Side-chain swaps in a minibinder against a Rhizobiaceae thioesterase

The target was a thioesterase from Rhizobiaceae, with the sequence: MTERRPTERRQAFAWFTAVSLRWNDIDIFGHVNNARYYEFFDSTVLGFLHQKELGLGRDGGAMVVVENGCRFHREIIFTDRLEMGLRVESIGTSSVRYRLAAFLNGSDEATADGHFIHVFLDAASKRPAPFPASLRAHLESIMTLPASGVAHG

The starting minibinder had the sequence: MKYRIKKAEPFEKGGYTWAYVEYYDEDGDFWKAYFNLPFPNYSDELYQLIIERLDELEAEDRR

Modelled complex:
């Protein structure tokens, strides 16, 4: 059976941050440039990690981005309030997959969503290594279930 | 095939070779994505299709 992934909803996310839009983020039609979403993704993840100063090079290694991707459901116009939601969708020994979604003006339905994958690399060997316990615990603190499976056709 | 590559472009960033890829997944959703090629953290099928596409584009450029 083929299932389309539903539009992400706010209730599926555990951590949120506000994004300040700038004129440079906006095209001549008043829409946020799609390329800026990947920067929003990166900043959101780093903000979460920075809360505990984890994965930033002080715990024997660092997080390296190995993949990100985005789906765009509708364009964002210049608005006063954009929020990014973050959750950990899955976590392995040395890798973590985040889900991210963009929400406008308190909306419960995402205007864009995607994923972001980090791998923890040992500083000395530069090879994947198990997450330190504190980093793993921090990542696990925002694991949530995916958005509810409302079918759409 | 589970995936259909619409576009793939290699580039260098941070000492790694990346690919920017536009593709349709098995559910028909359209994705715009960036892959750090030394770290294949996606299915072997998608990775192989990306590599094949990049090889095809390189061969076309050499003609």
């Amino acid at each position: 059976m083929t299932e389309r992934r539903p539009t992400e909803r706010r209730q599926a996310f555990a951590w949120f941050t506000a994004v300040s839009l700038r004129w440079n983020d906006i095209d001549i039609f008043g829409h946020v440039n799609n390329a800026r979403y990947y920067e929003f993704f990166d900043s959101t993840v780093l903000g979460f990690l920075h809360q505990k100063e984890l994965g930033l090079g002080r715990d024997g290694g660092a997080m390296v981005v190995v993949e990100n991707g985005c789906r765009f459901h509708r364009e964002i116009i210049f608005t006063d309030r954009l929020e990014m939601g973050l959750r950990v969708e899955s976590i392995g020994t040395s890798s973590v997959r985040y889900r991210l979604a963009a929400f406008l003006n308190g909306s419960d339905e995402a205007t864009a969503d995607g994923h972001f994958i980090h791998v923890f690399l040992d500083a000395a060997s530069k090879r994947p290594a198990p997450f330190p316990a504190s980093l793993r615990a921090h990542l696990e603190s925002i694991m949530t279930l995916p958005a509810s499976g409302v079918a759409h056709g | 095939m589970k995936y259909r590559i619409k576009k793939a472009e290699p580039f260098e960033k941070g000492g790694y070779t990346w690919a920017y890829v536009e593709y349709y997944d098995e559910d028909g959703d359209f994705w715009k994505a960036y892959f750090n090629l030394p770290f294949p953290n996606y299915s072997d099928e998608l990775y192989q299709l990306i590599i094949e596409r990049l090889d095809e584009l390189e061969a076309e450029d050499r003609r």

All structures and outcomes below reflect a computational model's reading of the interface, not laboratory measurements.

The first mutant, with threonine in place of the binder's Lys32, tyrosine in place of Phe39 and glutamate in place of Asn41, left predicted affinity about the same. Thr32, in the third strand, kept the backbone hydrogen bond to target Cys70 and traded one to Tyr38 for packing against Asn34 and Phe72. The two loop positions lost touch with target Leu121 and Ile117. Gains and losses may have cancelled, and the starting sequence remained the working design.

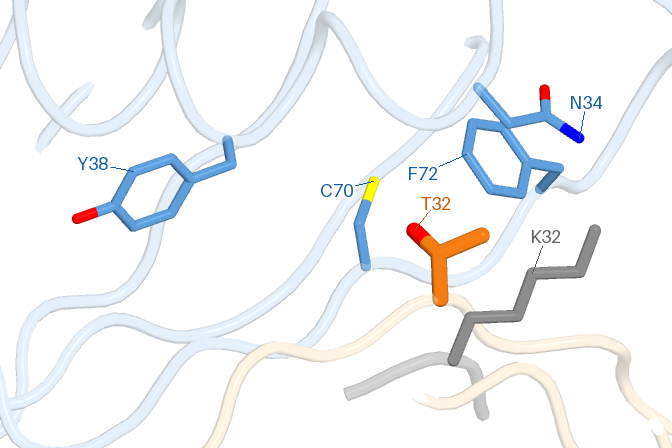
Threonine (orange) in place of Lys32 (gray), with target Asn34, Tyr38, Cys70 and Phe72 (blue). Dashes in these pictures mark polar contacts in a single prediction; the description keeps to bonds found in a majority of the models.

Lysine in place of the binder's Tyr42 was predicted to diminish binding sharply. The model could no longer place the binder reliably. This loop tyrosine had only grazed target Glu67, so its contacts did not explain so large a loss.

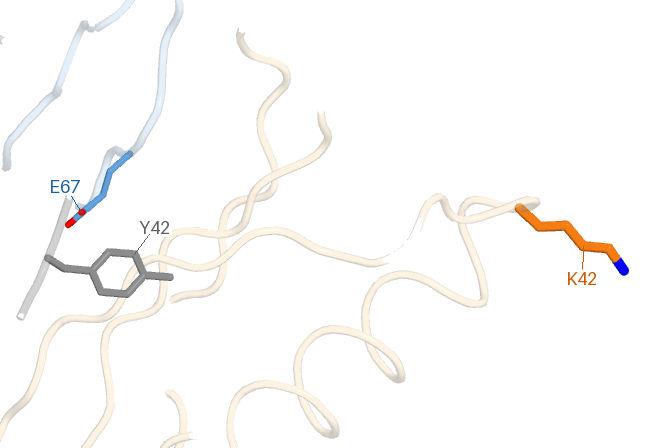
Lysine in place of Tyr42, overlaid on the earlier pose near target Glu67.

A mutant with glutamine in place of Asp27, tyrosine in place of Asp29 and isoleucine in place of Phe35 was far less likely to bind, by the model. No dependable pose emerged. Asp27 had lain against target Arg4, Asp29 had formed a salt bridge with Arg71, and Phe35 had rested on Glu67. Removing negative charge beside the arginines was a plausible cause, although no swap was isolated.

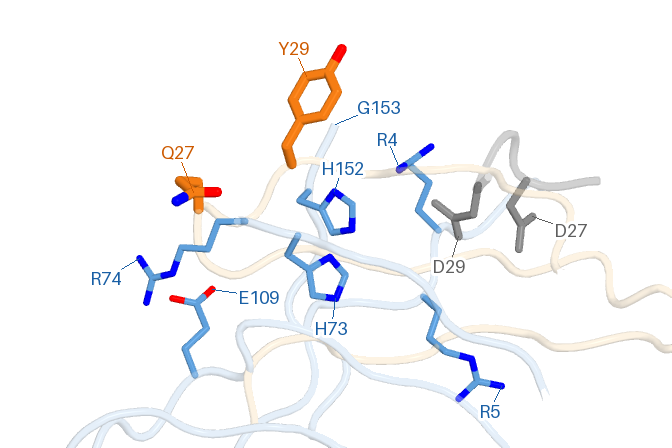
Tyrosine in place of Asp29 and glutamine in place of Asp27, overlaid on the earlier pose near target Arg4, Arg5, His73 and Arg74.

With aspartate in place of Gly28, tryptophan in place of Asn41 and aspartate in place of Tyr42, predicted affinity fell steeply. The binder's position became uncertain. Gly28 had made no stable contact, Asn41 had leaned on target Ile117, and Tyr42 had brushed Glu67. Losing Tyr42 again may have mattered, as may the added bulk or the loss of glycine's flexibility.

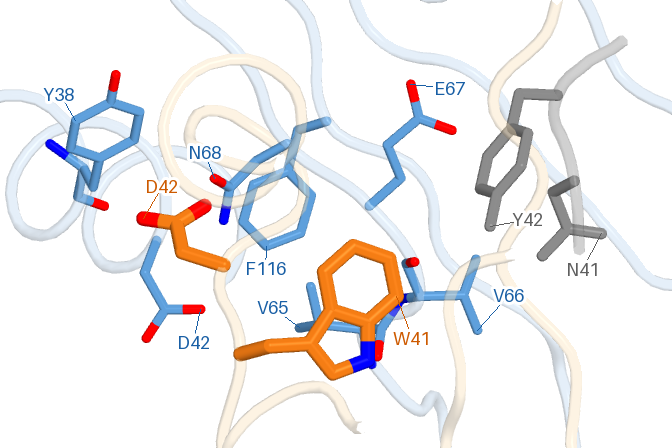
Tryptophan in place of Asn41 and aspartate in place of Tyr42, overlaid on the earlier pose near target Val65, Val66, Glu67 and Asn68.

Asparagine in place of Asp61, in the binder's helix, underperformed in silico. The aspartate had had no steady partner, whereas in a shifted pose the asparagine skimmed target Arg5, Arg97, Arg99 and His115. The binder's gains included a backbone bond to target Phe72 and a salt bridge to Glu67, but hydrogen bonds to Tyr38 and Val65 disappeared. A swap outside the interface thus appeared able to rearrange it.

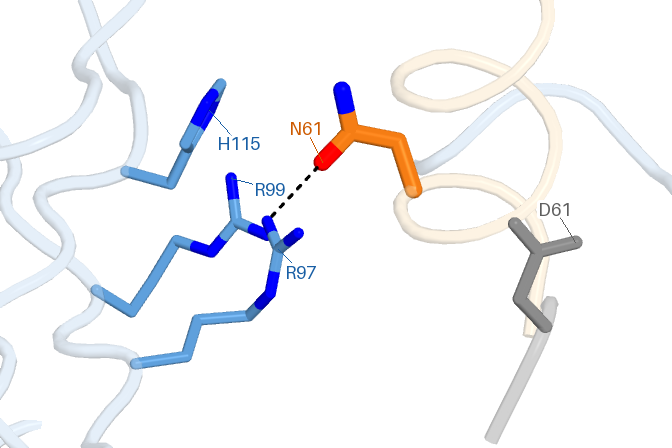
Asparagine in place of Asp61, with the old binder overlaid on the new pose near target Arg97, Arg99 and His115.

Leucine in place of Glu26, tyrosine in place of Trp31 and glutamate in place of Lys32 were together predicted to diminish binding greatly. The model found no convincing arrangement. Glu26 had lacked a stable contact, but Trp31 had covered target Gly69, Cys70, Arg71 and His115, and Lys32 had bonded to Tyr38 and Cys70. Either the smaller ring or the reversed charge could have unsettled this stretch of strand.

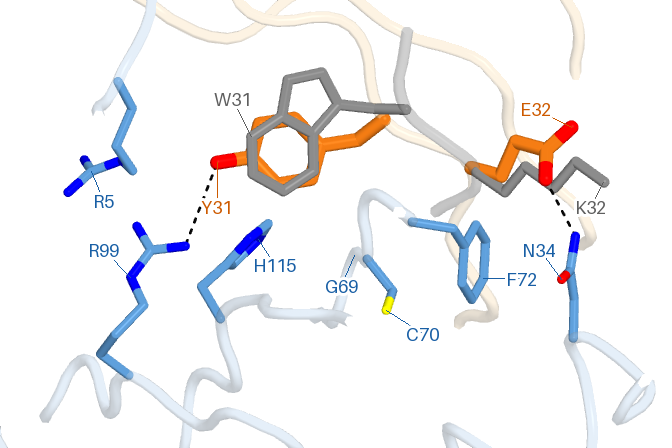
Tyrosine in place of Trp31 and glutamate in place of Lys32, with target Asn34, Gly69, Cys70, Phe72 and His115.

A mutant carrying arginine in place of Lys13, threonine in place of Lys32 and valine in place of Ala59 roughly matched the working design in silico. Arg13 just reached target Tyr38, and position 59 stayed out of contact. The pose shifted, with Thr32 and binder Phe30 engaging target Phe72, while hydrogen bonds to Tyr38 and Val65 and packing against Glu67 and His115 were lost. The swaps were not kept.

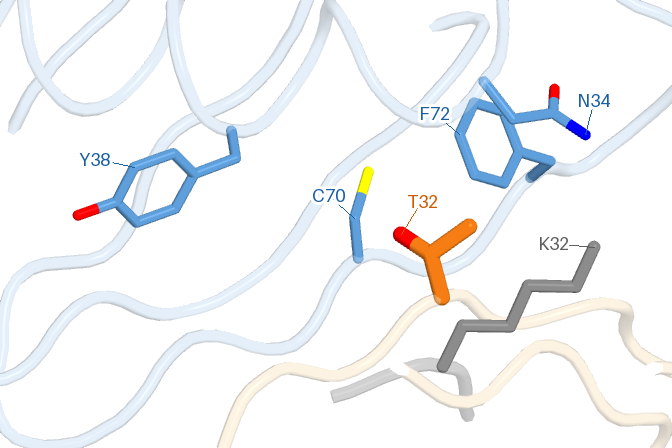
Threonine in place of Lys32, with target Asn34, Tyr38, Cys70 and Phe72.

Histidine in place of Trp31, on its own, made the binder far less likely to bind, by the model. Its placement was no longer reliable. Glycine leaves a strand's surface open, and the broad indole probably covered target Gly69 and its neighbors in a way that a smaller, more polar ring could not. That reading also fitted the earlier mutant with tyrosine here.

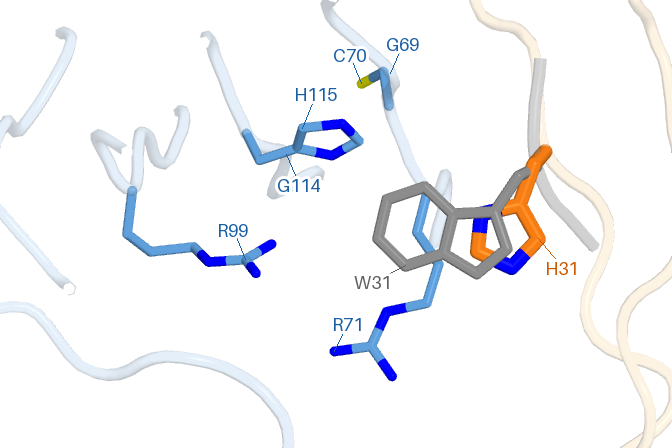
Histidine in place of Trp31, with target Gly69, Cys70, Arg71 and His115.

Tyrosine in place of Phe39 alone left predicted affinity essentially unchanged and was not adopted. Either ring lay against target Val66 and Leu121, suggesting that the hydroxyl added little at this hydrophobic patch.

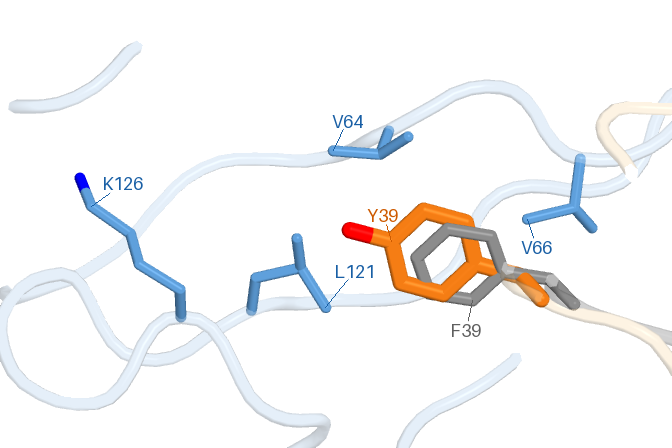
Tyrosine in place of Phe39, with target Val64, Val66, Leu121 and Lys126.

Alanine in place of Lys32 was predicted to boost binding, and this mutant became the working design. Ala32 kept the backbone bond to target Cys70, gave up the bond to Tyr38 and nestled against Phe72. Binder Phe30 gained packing and a backbone bond with Phe72, extending the strand pairing, while Trp31 left target His115. A small side chain may have let the strands settle together. Threonine had produced similar contacts without a gain, perhaps because of its branching or its accompanying swaps.

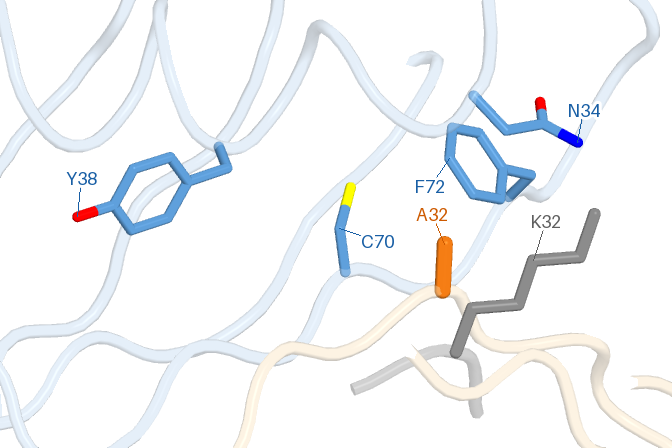
Alanine in place of Lys32, with target Asn34, Tyr38, Cys70 and Phe72.

With glutamine in place of Glu22, tyrosine in place of Phe30 and arginine in place of Tyr34, predicted affinity fell. Position 22 lost a faint contact with target Asn34, but Tyr30 still paired with Phe72, and Arg34 still met Tyr38 and Asn68. Such similar contacts gave no clear explanation, though a charge at position 34 may have been unfavorable.

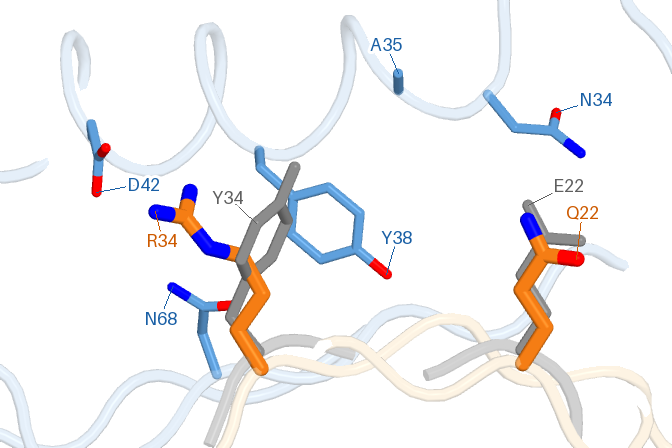
Arginine in place of Tyr34 and glutamine in place of Glu22, with target Asn34, Tyr38 and Asn68.

Leucine in place of Phe30, isoleucine in place of Tyr34 and glycine in place of Asn41 left the binder about as likely to bind, by the model, and were not carried forward. Leu30 and Ile34 preserved the backbone bonds to target Phe72 and Asn68 and the packing against Phe72 and Tyr38, while Gly41 lost only a light touch on Glu67. Neither strand position seemed to require an aromatic ring.

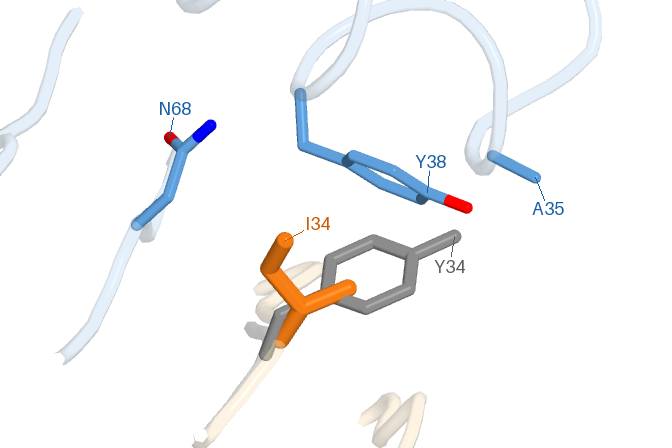
Isoleucine in place of Tyr34, with target Ala35, Tyr38 and Asn68.

A mutant with phenylalanine in place of Tyr20, glutamine in place of Asp29 and asparagine in place of Phe35 underperformed severely in silico. It yielded no trustworthy pose. Tyr20 had only skirted target Asn34 and Ala35, whereas Asp29 had formed salt bridges with Arg4 and Arg71, and Phe35 had covered Glu67. Positions 29 and 35 had again changed together, so their effects could not be separated.

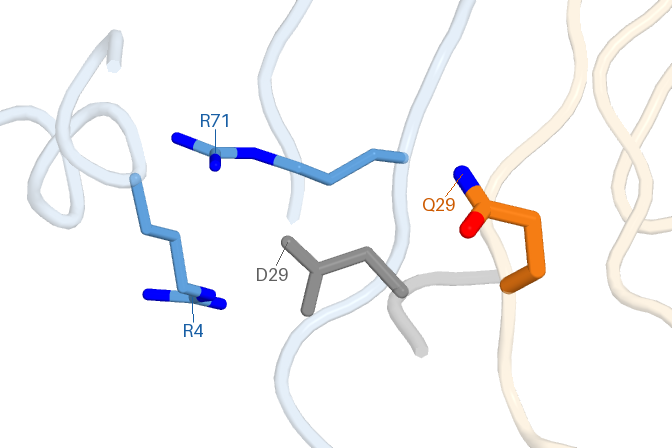
Glutamine in place of Asp29, overlaid on the earlier pose near target Arg4 and Arg71.

Tyrosine in place of Phe39, now alongside Ala32, was predicted to diminish binding. The ring still met target Val66, but binder Ala32 lost its packing against Phe72 as Trp31 returned to His115. A previously neutral swap had become costly, possibly by disturbing the fit farther along the interface.

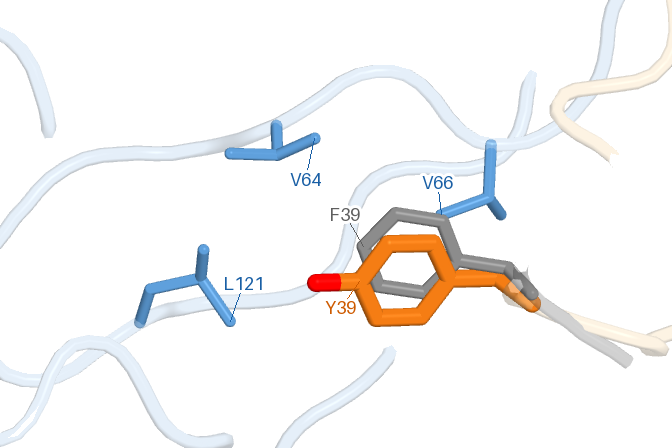
Tyrosine in place of Phe39, with target Val64, Val66 and Leu121.

With methionine in place of Phe30, predicted affinity held about steady, and the working design stood. Methionine reproduced both the backbone bond and the packing with target Phe72, consistent with a site that accepted several hydrophobic shapes.

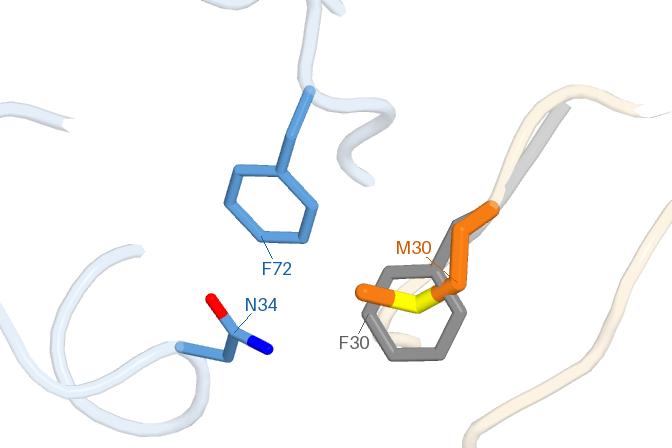
Methionine in place of Phe30, with target Asn34 and Phe72.

A mutant combining isoleucine in place of Ala8, methionine in place of Tyr34 and lysine in place of Glu60 outperformed the working design in silico and replaced it. Positions 8 and 60 had no stable target contact before or after. Met34 retained the contacts with target Tyr38 and Asn68, and both it and Ala32 gained backbone hydrogen bonds to target Tyr37. Binder Phe30 also reached target Asn34. Flexible methionine may have made room for Tyr37, but no single swap could be credited.

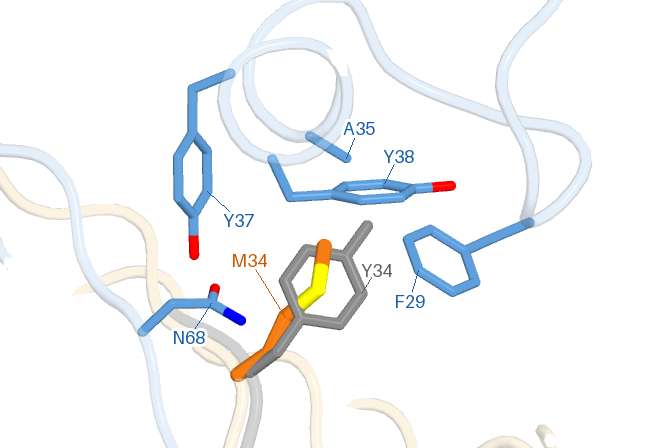
Methionine in place of Tyr34, with target Phe29, Ala35, Tyr37, Tyr38 and Asn68.

This mutant, carrying Ile8, Ala32, Met34 and Lys60, was the best overall and, by the model, far more likely to bind than the starting design. Its interface was predicted with confidence, and its sequence was: MKYRIKKIEPFEKGGYTWAYVEYYDEDGDFWAAMFNLPFPNYSDELYQLIIERLDELEAKDRR

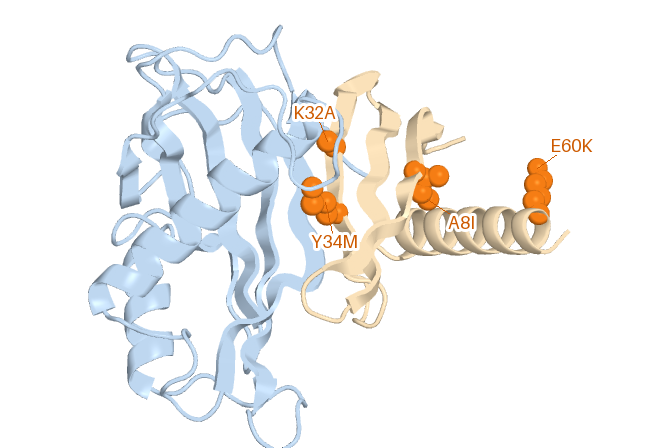
The final complex, with the target pale blue, the binder pale orange and side chains that differ from the start as orange spheres.

Overall, the predictions favored a binder strand whose positions 30, 32, 34 and 36 paired backbone to backbone with target Phe72, Cys70, Asn68 and Val66. Single swaps supported a broad tryptophan at 31, a small alanine at 32 and, in the adjoining loop, tyrosine at 42. Position 30 accepted phenylalanine, leucine or methionine, and 34 suited an uncharged, largely hydrophobic side chain. Binder Tyr16, Trp18 and Phe39 covered the target's valines 64 to 66. Combined swaps suggested, less firmly, keeping aspartates at 27 and 29 beside target Arg4 and Arg71, and phenylalanine at 35 over Glu67. The predictions disfavored smaller rings at 31, charged residues at 42, asparagine at 61 and, once Ala32 was present, tyrosine at 39.